The target, a 3-keto-disaccharide hydrolase domain-containing protein, had this sequence: MLRCILLAILATMGSSCLQAGETRTWEGKWNNRKYNTTGPLKCVASSDDSGKWKATFTGLFKGDPFKYEATFQSKPMGKQLNLSGDAVIRGHQYQWTGSMKGNMLNGKYKSNIGYFGAFVLKEKK

The starting binder, a nanobody of 115 residues, had this one: QLQLVESGGGLVQAGGSMRLSCAASRNFIDFSVGWHRQAPGKQRELVAKIFDESIRYADSVKGRFTISRDNTKNTVYLQMNSLKVEDTAVYYCAAPRFMGPEEYWGQGTQVTVSS

Backbone model:
């Protein structure tokens, strides 16, 4: 069964219906405060009906690309979504919290190797 | 911690072929991996780099060298064809850590191309 057919029916019922499986993209920058390093970061993600997100993050460190998959949970809080997630990236554990508000996706992270910092991303249409 | 071990070097005649291997101590599919070389009296230079489907080569080796990856063996290869005396060097593989300046390096393997 194609979700596009079901989503098209729901879309005609107004803007309150979420289109499940629709992919969203944010772009911006990450930083690592242990070394005062920074670089570009892109998040491509979609959510399910329960507020669980599957995301692909891509970015660069001094021209070297990286890519990782992550899942995170969203919880509504007023006009924003509060986010929490974790990932294993190149063999190390990362934990993060963040928010989606308006067109912004922001996060703060820490790892078991002492890396910590933030990312600030803006949605692309 | 990631450990990298190069192998496959040795002596080869000009025009010949050789394959180098860079074996990783664990799964490294999410790393950018590069082959570098250092010839006597020269600075270390990047030869080839692979990340996901993206591959780059130094101009001096394009068309002769091929980088590839076998994730089931945690190994990156450098296939070297049409070898020249100028390809004589110690060859190293390297992989950057995530979002920081540290890199993992192997100890190198000697490649000697004789005329």
């Amino acid at each position: 069964m194609l979700r596009c057919i079901l989503l098209a029916i729901l879309a005609t019922m107004g803007s309150s219906c979420l289109q499940a499986g629709e992919t969203r993209t944010w772009e911006g920058k990450w930083n690592n405060r242990k070394y005062n390093t920074t670089g570009p970061l892109k998040c491509v993600a979609s959510s399910d009906d329960s507020g669980k997100w599957k995301a692909t993050f891509t970015g660069l460190f001094k021209g070297d690309p990286f890519k990782y998959e992550a899942t995170f949970q969203s919880k509504p809080m007023g006009k924003q979504l509060n986010l929490s997630g974790d990932a294993v990236i190149r063999g190390h554990q990362y934990q993060w919290t963040g928010s989606m508000k308006g067109n912004m996706l922001n996060g703060k992270y820490k790892s078991n190797i002492g890396y910590f910092g933030a990312f600030v991303l803006k949605e692309k249409k | 911690q990631l450990q990298l071990v190069e192998s496959g070097g040795g002596l080869v005649q000009a025009g010949g072929s050789m394959r180098l291997s860079c074996a990783a101590s664990r799964n490294f599919i999410d790393f950018s991996v590069g082959w570098h070389r250092q010839a006597p009296g020269k600075q270390r230079e990047l030869v080839a780099k692979i990340f996901d489907e993206s591959i780059r080569y130094a101009d001096s080796v394009k068309g002769r060298f091929t980088i590839s990856r076998d994730n089931t063996k945690n190994t990156v290869y450098l296939q070297m064809n049409s070898l020249k005396v100028e390809d004589t060097a110690v060859y190293y593989c390297a992989a950057p850590r995530f979002m920081g300046p540290e890199e993992y390096w192997g100890q190198g393997t000697q490649v000697t191309v004789s005329s």

The site lay across several target strands and their adjoining loops. It offered aromatic side chains, including Trp30, Tyr35, Phe61, Phe66 and Tyr115, together with the charges of Lys62, Asp64, Lys67 and Arg90. At the start, the binder's CDR1 loop met target Arg90, CDR2 lay along the stretch from target Asp64 to Lys67, and CDR3 covered much of the aromatic surface.

Residues are numbered sequentially along each chain, without an antibody numbering scheme. All structures and binding effects described here were computed, not measured.

Trial 1 made the change Pro101→Asp in CDR3, and the variant was predicted to lose affinity. The proline had rested against target Tyr35, whereas the aspartate hydrogen-bonded to target Tyr115 through both backbone and side chain. A carboxylate pays heavily for leaving water, and the new bonds may not have covered that cost and the lost packing. The starting design remained the parent sequence, meaning the best so far and the basis for the next trial.

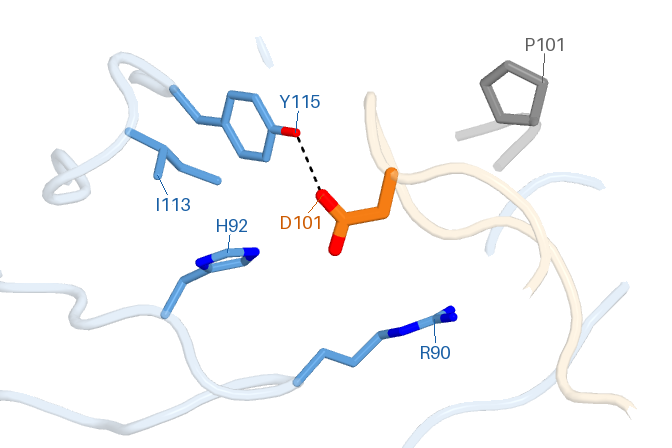
Pro101→Asp near target Arg90 and Tyr115, with the old binder laid onto the new pose, the old side chain gray, the new one orange and target residues blue. Throughout, dashed lines are the polar contacts of just the one model drawn; the text counts only contacts that most of the models share.

With Asp30→Gly, Arg97→Ala and Pro101→Ser built in for trial 2, the target was expected to find the binder an essentially unchanged partner. Position 30 gave up its hydrogen bonds and packing with target Arg90 for a backbone bond to target Lys67. Position 97 exchanged a backbone bond to target Arg90 for contact with target Phe61, and Ser101 only grazed target Tyr35. Binder Tyr104 also reached target Arg90, so gains and losses may have cancelled. The changes were not kept.

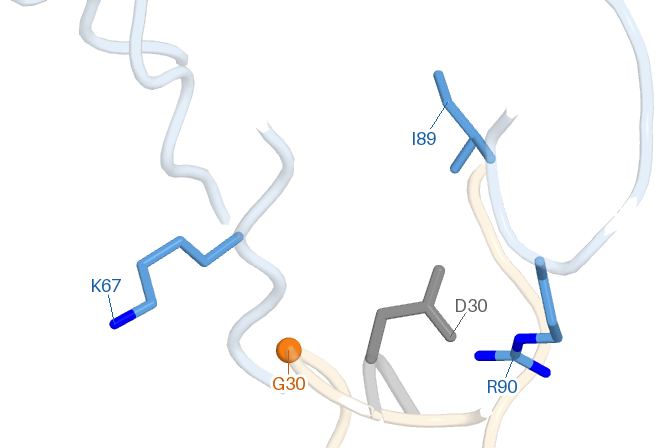
Asp30→Gly beside target Lys67, Ile89 and Arg90.

Trial 3, Asp52→Gly, gave a large loss of affinity when modelled against the target. The CDR2 aspartate had formed a salt bridge with target Lys67, and without it the binder could not be placed reliably. Glycine removes the charge and also loosens the backbone, so either effect could have contributed.

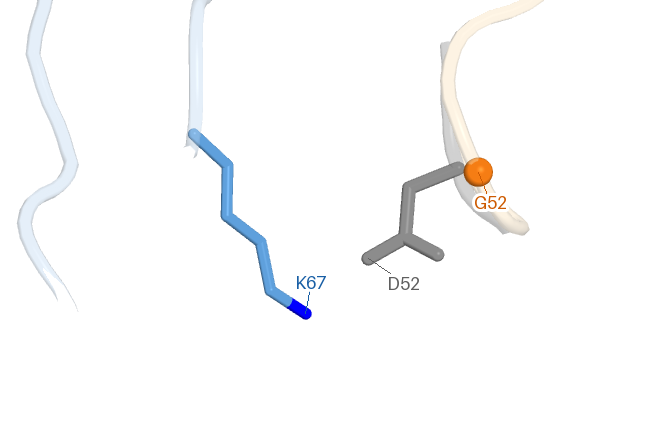
Asp52→Gly near target Lys67, with the variant laid onto the earlier pose.

Trial 4 combined Ile29→Asp, Arg97→Glu and Gly100→Lys; predicted binding was enhanced. Binder Gly100 had only brushed the target, while Lys100 lay against target Tyr35, a reasonable pairing because lysine's long hydrocarbon stem can cover an aromatic ring. Glu97 made only glancing contacts in place of the old backbone bond to target Arg90, and position 29 had no steady contact before or after. This trial alone could not divide the credit. All three changes entered the parent sequence.

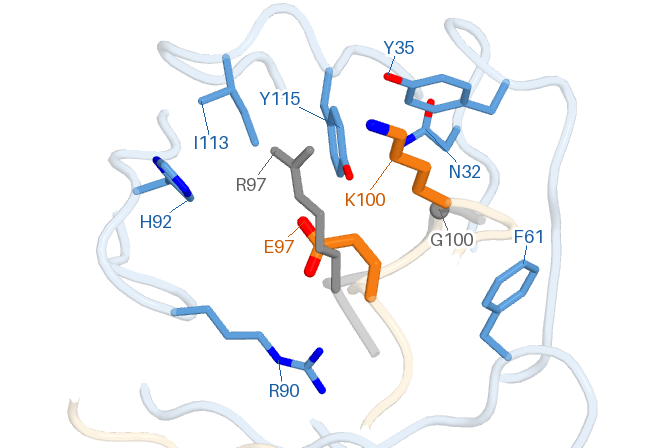
Gly100→Lys and Arg97→Glu among target Tyr35, Phe61, Arg90 and Tyr115.

In trial 5, the Glu97→Arg variant was predicted to lose affinity. Neither side chain did more than skim the target, but binder Asp30 lost its packing against target Arg90 and its bond to that residue's backbone. In this setting, position 97 seemed to act indirectly, perhaps through charge or loop shape. Glu97 stayed in the parent sequence.

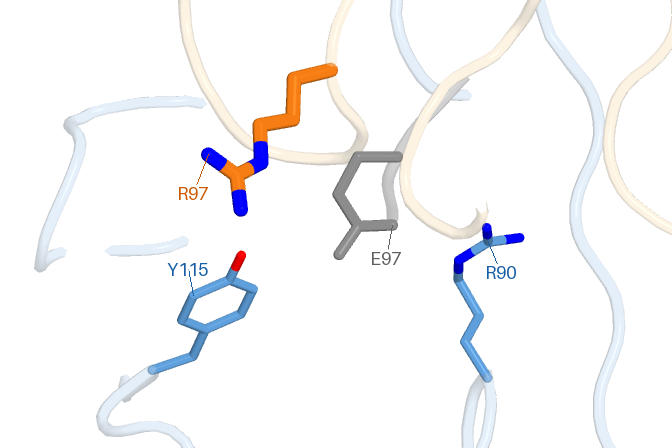
Glu97→Arg with target Arg90 and Tyr115.

Trial 6 introduced Glu97→Leu, Phe98→Glu and Lys100→Phe, which were expected to make the binder a far looser partner. Binder Phe98 had nestled among target Phe66, Ile89, Arg90 and Tyr94, and Lys100 had covered target Tyr35. No dependable complex emerged for the variant. Putting a carboxylate into the largely nonpolar space of Phe98 was a plausible cause, although the other changes could not be excluded.

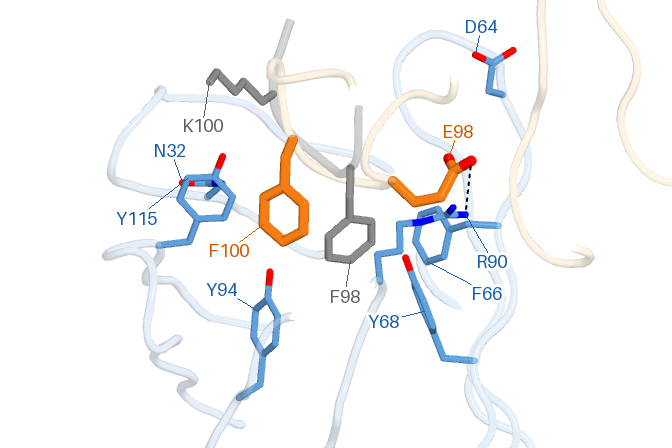
Phe98→Glu and Lys100→Phe near target Phe66, Arg90, Tyr94 and Tyr115.

Trial 7 tested Ser32→Met, Phe51→Leu and Phe98→Gly, and the computed result was a large loss of affinity. Binder Ser32 had touched target Pro65, and Phe51 had lain along target Pro65, Phe66 and Lys67. With Phe98 also gone, two rings that had met target Phe66 disappeared together. That may explain why no trustworthy arrangement was found, but it did not show which change mattered most.

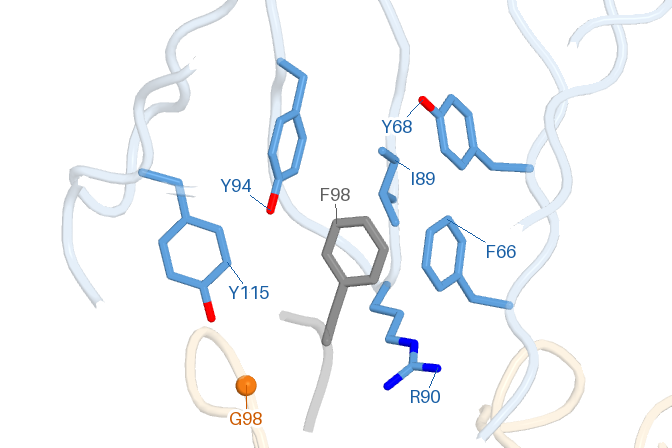
Phe98→Gly among target Phe66, Ile89, Arg90 and Tyr94, with the variant laid onto the earlier pose.

Trial 8 made Phe51→His alone; predicted binding was greatly diminished. Histidine stayed against target Pro65 and added hydrogen bonds to its backbone and to target Arg90, but no longer packed with target Phe66 or Lys67. The salt bridge from binder Asp52 to target Lys67 also vanished. The smaller, more polar ring apparently seated CDR2 less well. As in trial 1, new hydrogen bonds did not guarantee a better design.

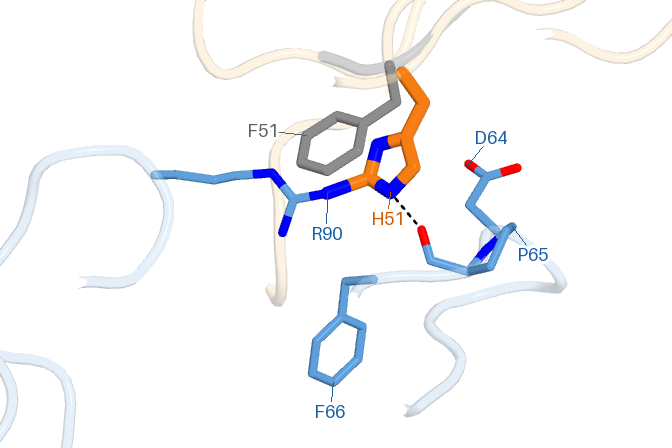
Phe51→His near target Pro65, Phe66 and Arg90, with the old binder laid onto the new pose.

The trial 9 variant, carrying Asp52→Glu, Lys100→Ser and Pro101→Ser, was predicted to lose a great deal of affinity. Glu52 kept the salt bridge to target Lys67, and Ser100 held on to target Tyr35 while adding packing and a hydrogen bond with target Tyr115. Ser101, however, scarcely reached target Tyr35 and Phe61, where proline had packed, and binder Phe98 lost its backbone bond to target Tyr115. These mixed shifts did not readily explain so large a loss.

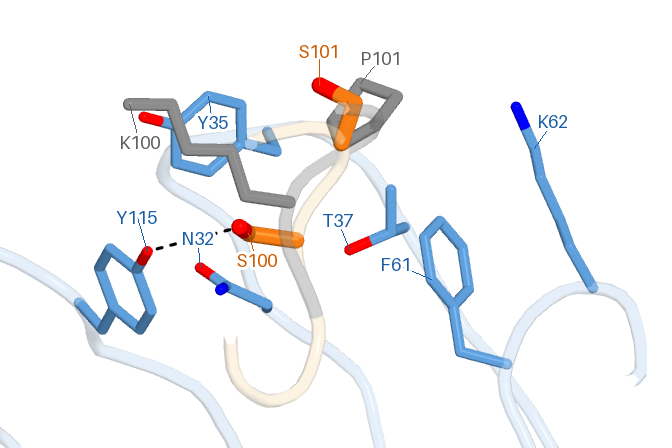
Lys100→Ser and Pro101→Ser beside target Tyr35, Phe61 and Tyr115.

With Pro96→Arg and Glu97→Arg in trial 10, the target was expected to find the binder a tighter partner. Pro96 had touched target Asp64 and made a backbone bond to target Arg90. Arg96 instead lay against target Phe61 and Lys62, while Arg97 made only a faint contact. Since Glu97→Arg alone had hurt this same parent sequence, the gain pointed to Arg96, whose long stem and flat charged tip may have suited the aromatic surface.

Both changes were carried forward, along with a shifted pose. Binder Lys49 gained a hydrogen bond to the backbone of target Lys62. Target Arg90 now packed against binder Phe51 and formed salt bridges with binder Asp52 and Asp30, the latter having lost its earlier hydrogen bonds and packing there. Changes in one loop had thus rearranged the contacts of the other two.

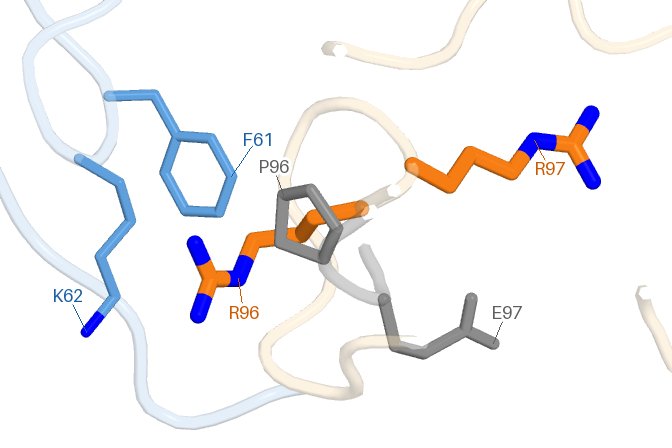
Pro96→Arg and Glu97→Arg near target Phe61 and Lys62, with the old binder laid onto the new pose.

Trial 11, Asp52→Ile, gave a loss of modelled affinity. Isoleucine could lean on target Arg90 but could not replace the salt bridge to it, and new contacts from binder Asp30 to target Arg90 and His92 did not make up the difference. Together with trial 3, this suggested that position 52 benefited from aspartate's charge in either pose.

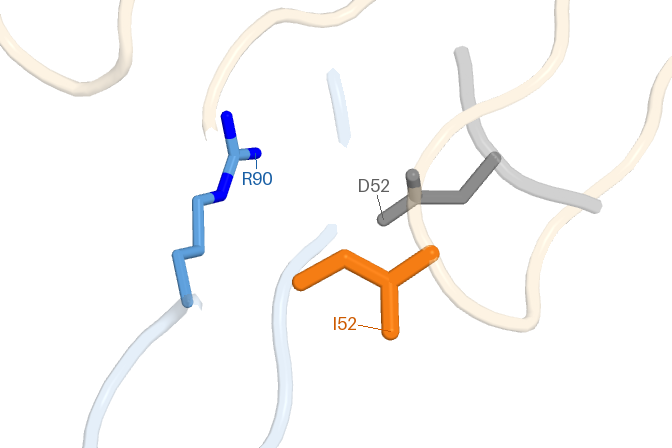
Asp52→Ile beside target Arg90.

Trial 12 combined Arg96→Glu, Met99→Ile and Lys100→Ser; predicted binding was sharply diminished. Binder Met99 had reached target Trp30, Phe66 and Tyr115, with its backbone bonded to target Thr37. Branched isoleucine may have fitted poorly where flexible methionine had lain. However, the side chains meeting target Phe61, Lys62 and Tyr35 were replaced too, and the variant's placement was too uncertain to separate these effects.

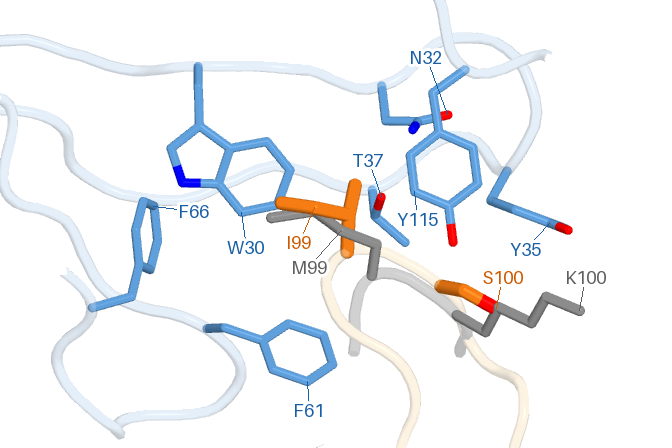
Met99→Ile and Lys100→Ser among target Trp30, Tyr35, Thr37, Phe66 and Tyr115.

In trial 13, the Asp30→Trp variant of the binder was predicted to lose affinity. The new ring spread over target Ile89, Arg90, His92 and Ile113 and hydrogen-bonded to target Tyr115. In exchange, the salt bridge to target Arg90 went, as did binder Phe98's packing against that arginine. The broader contact was apparently worth less than the arrangement it displaced.

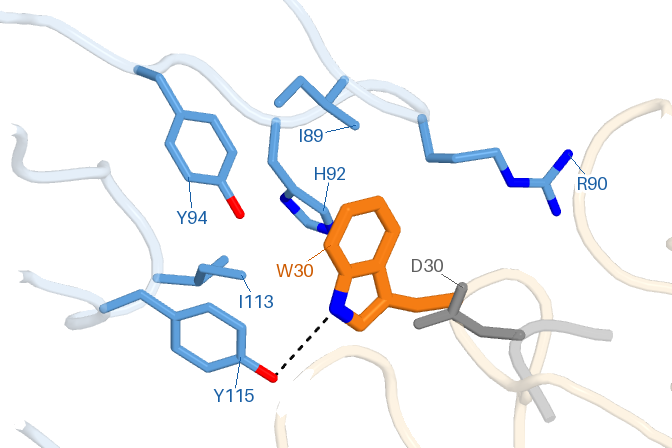
Binder Asp30→Trp among target Ile89, Arg90, His92, Ile113 and Tyr115.

Trial 14 introduced Phe51→Trp and Arg96→Lys, which were expected to leave the binder a looser partner. Trp51 kept contact with target Asp64 and gained packing and a hydrogen bond at target Pro65, but left target Arg90. Lys96 formed a salt bridge with target Asp64 instead of covering target Phe61 and Lys62. Both swaps looked conservative, yet each changed partners, and either could have caused the decline.

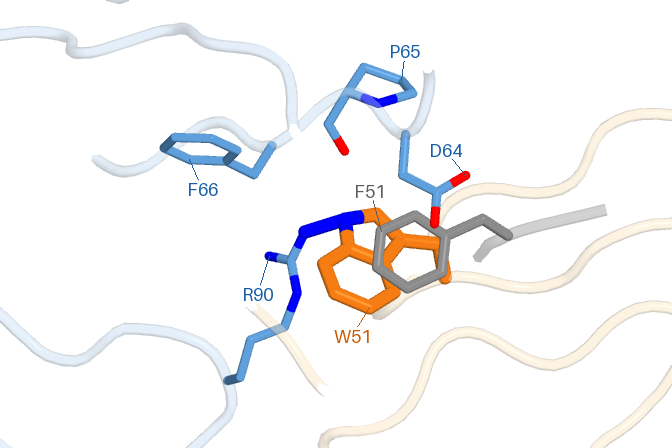
Phe51→Trp beside target Asp64, Pro65, Phe66 and Arg90.

Trial 15, Pro101→Leu, gave a gain in affinity when modelled against the target. Proline had by then been resting on target Tyr35 and Thr37. Leucine kept Thr37 and extended to target Phe61 and Lys62, the patch that binder Arg96 also covered. A larger nonpolar side chain plausibly filled this area better, consistent with aspartate's poor showing in trial 1. Binder Asp52 also gained contacts with target Phe66 and the backbone of Lys67, although binder Met99 lost touch with target Phe66. Leu101 joined the parent sequence.

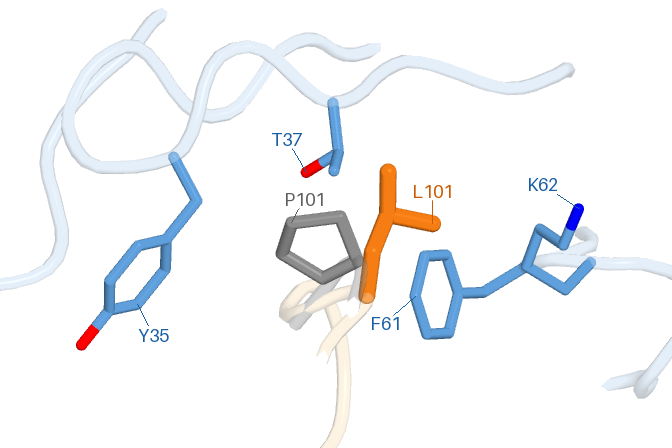
Pro101→Leu with target Tyr35, Thr37, Phe61 and Lys62.

Trial 16 combined Asp30→Ser, Ser32→Asp and Phe51→Tyr; predicted binding was greatly diminished. Binder Asp30 and Phe51 had both engaged target Arg90, and Ser32 had sat at the edge of target Asp64. The variant yielded no reliable structure. It removed one favorable charge pair and may have brought two negative charges together, while the effect of tyrosine's added hydroxyl remained unknown.

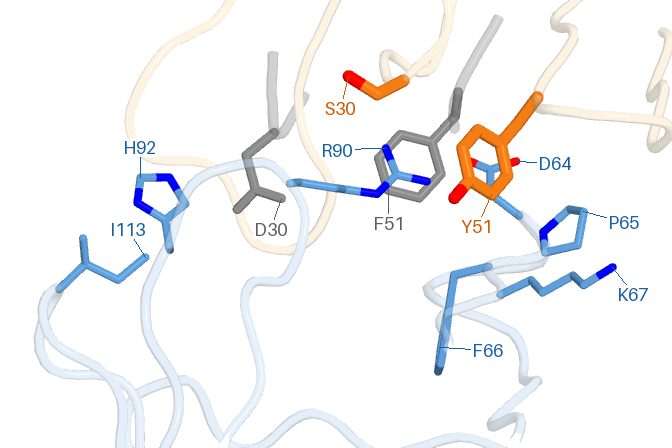
Phe51→Tyr and Asp30→Ser near target Asp64, Pro65, Arg90 and His92.

The trial 17 variant, with Asp30→Asn, Lys49→Arg and Phe98→Arg, was predicted to lose much of its affinity. Binder Asp30 and Lys49 had formed salt bridges with target Arg90 and Asp64 respectively, and Phe98 had sat among target Phe61, Phe66 and Arg90. No convincing complex was obtained. Placing a positive charge beside the target's arginine while removing one of its acidic partners was a likely problem, though no change was isolated.

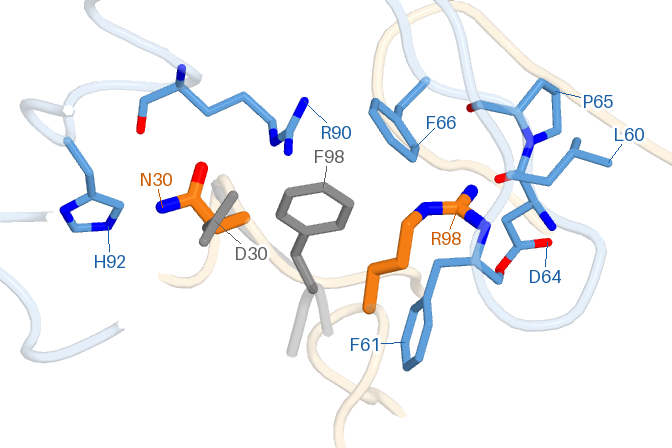
Phe98→Arg and Asp30→Asn near target Phe61, Phe66, Arg90 and His92, with the variant laid onto the earlier pose.

With Arg97→Glu and Lys100→Ser in trial 18, the target was expected to find the binder a far looser partner. Arg97 had only skimmed the surface, whereas Lys100 had lain on target Tyr35, and the variant could not be positioned with any certainty. Glu97 had been favorable in the earlier pose, and every variant that replaced Lys100 had fared badly, which cast suspicion on the serine. Still, Lys100 was never changed alone, and the preference at position 97 could have shifted with the pose.

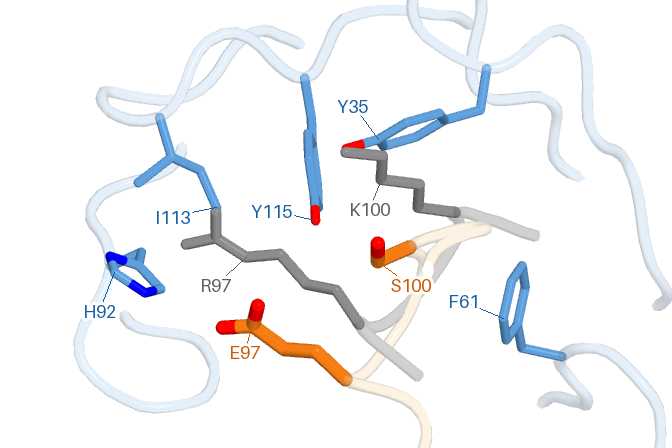
Lys100→Ser and Arg97→Glu near target Tyr35, Phe61, His92 and Tyr115.

The best design in the series was that of trial 15, which ranked far above the start and had a confidently predicted interface. It differed from the start by Ile29→Asp, Pro96→Arg, Gly100→Lys and Pro101→Leu, and had this sequence: QLQLVESGGGLVQAGGSMRLSCAASRNFDDFSVGWHRQAPGKQRELVAKIFDESIRYADSVKGRFTISRDNTKNTVYLQMNSLKVEDTAVYYCAARRFMKLEEYWGQGTQVTVSS

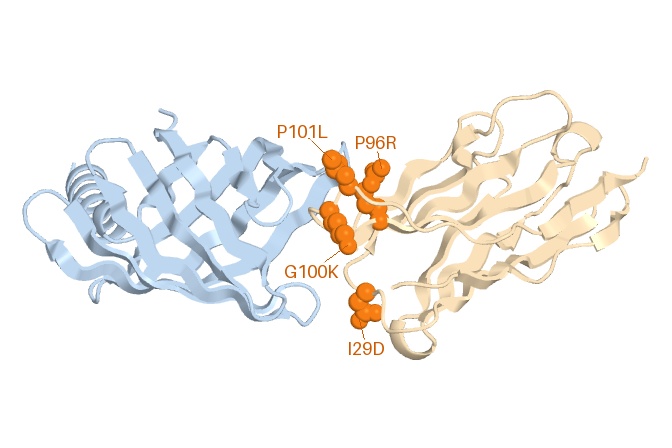
The whole final complex, with the target pale blue, the binder pale orange and the side chains that differ from the start as orange spheres.

Taken together, the predictions favored a CDR3 that covered the target's aromatic surface with long or nonpolar side chains. Binder Phe98 sat among target Phe61, Phe66 and Arg90, Met99 reached target Trp30, Asn32 and Tyr115, and Lys100 lay on target Tyr35, although support for these three came only from combined changes. The evidence was more direct for arginine at binder position 96 and leucine at 101, both against target Phe61 and Lys62. Binder positions 29 and 97 made little direct contact.

Around that core, the predictions favored matched charges, with binder Asp30 and Asp52 facing target Arg90 and binder Lys49 and Arg56 facing target Asp64, though neither of the last two was tested alone. At binder position 51, phenylalanine outperformed histidine, and no variant carrying another replacement did well. The changes to avoid were those that shrank or charged binder Phe98, removed the acid at 52, placed an acid at 101, or traded established packing for extra hydrogen bonds.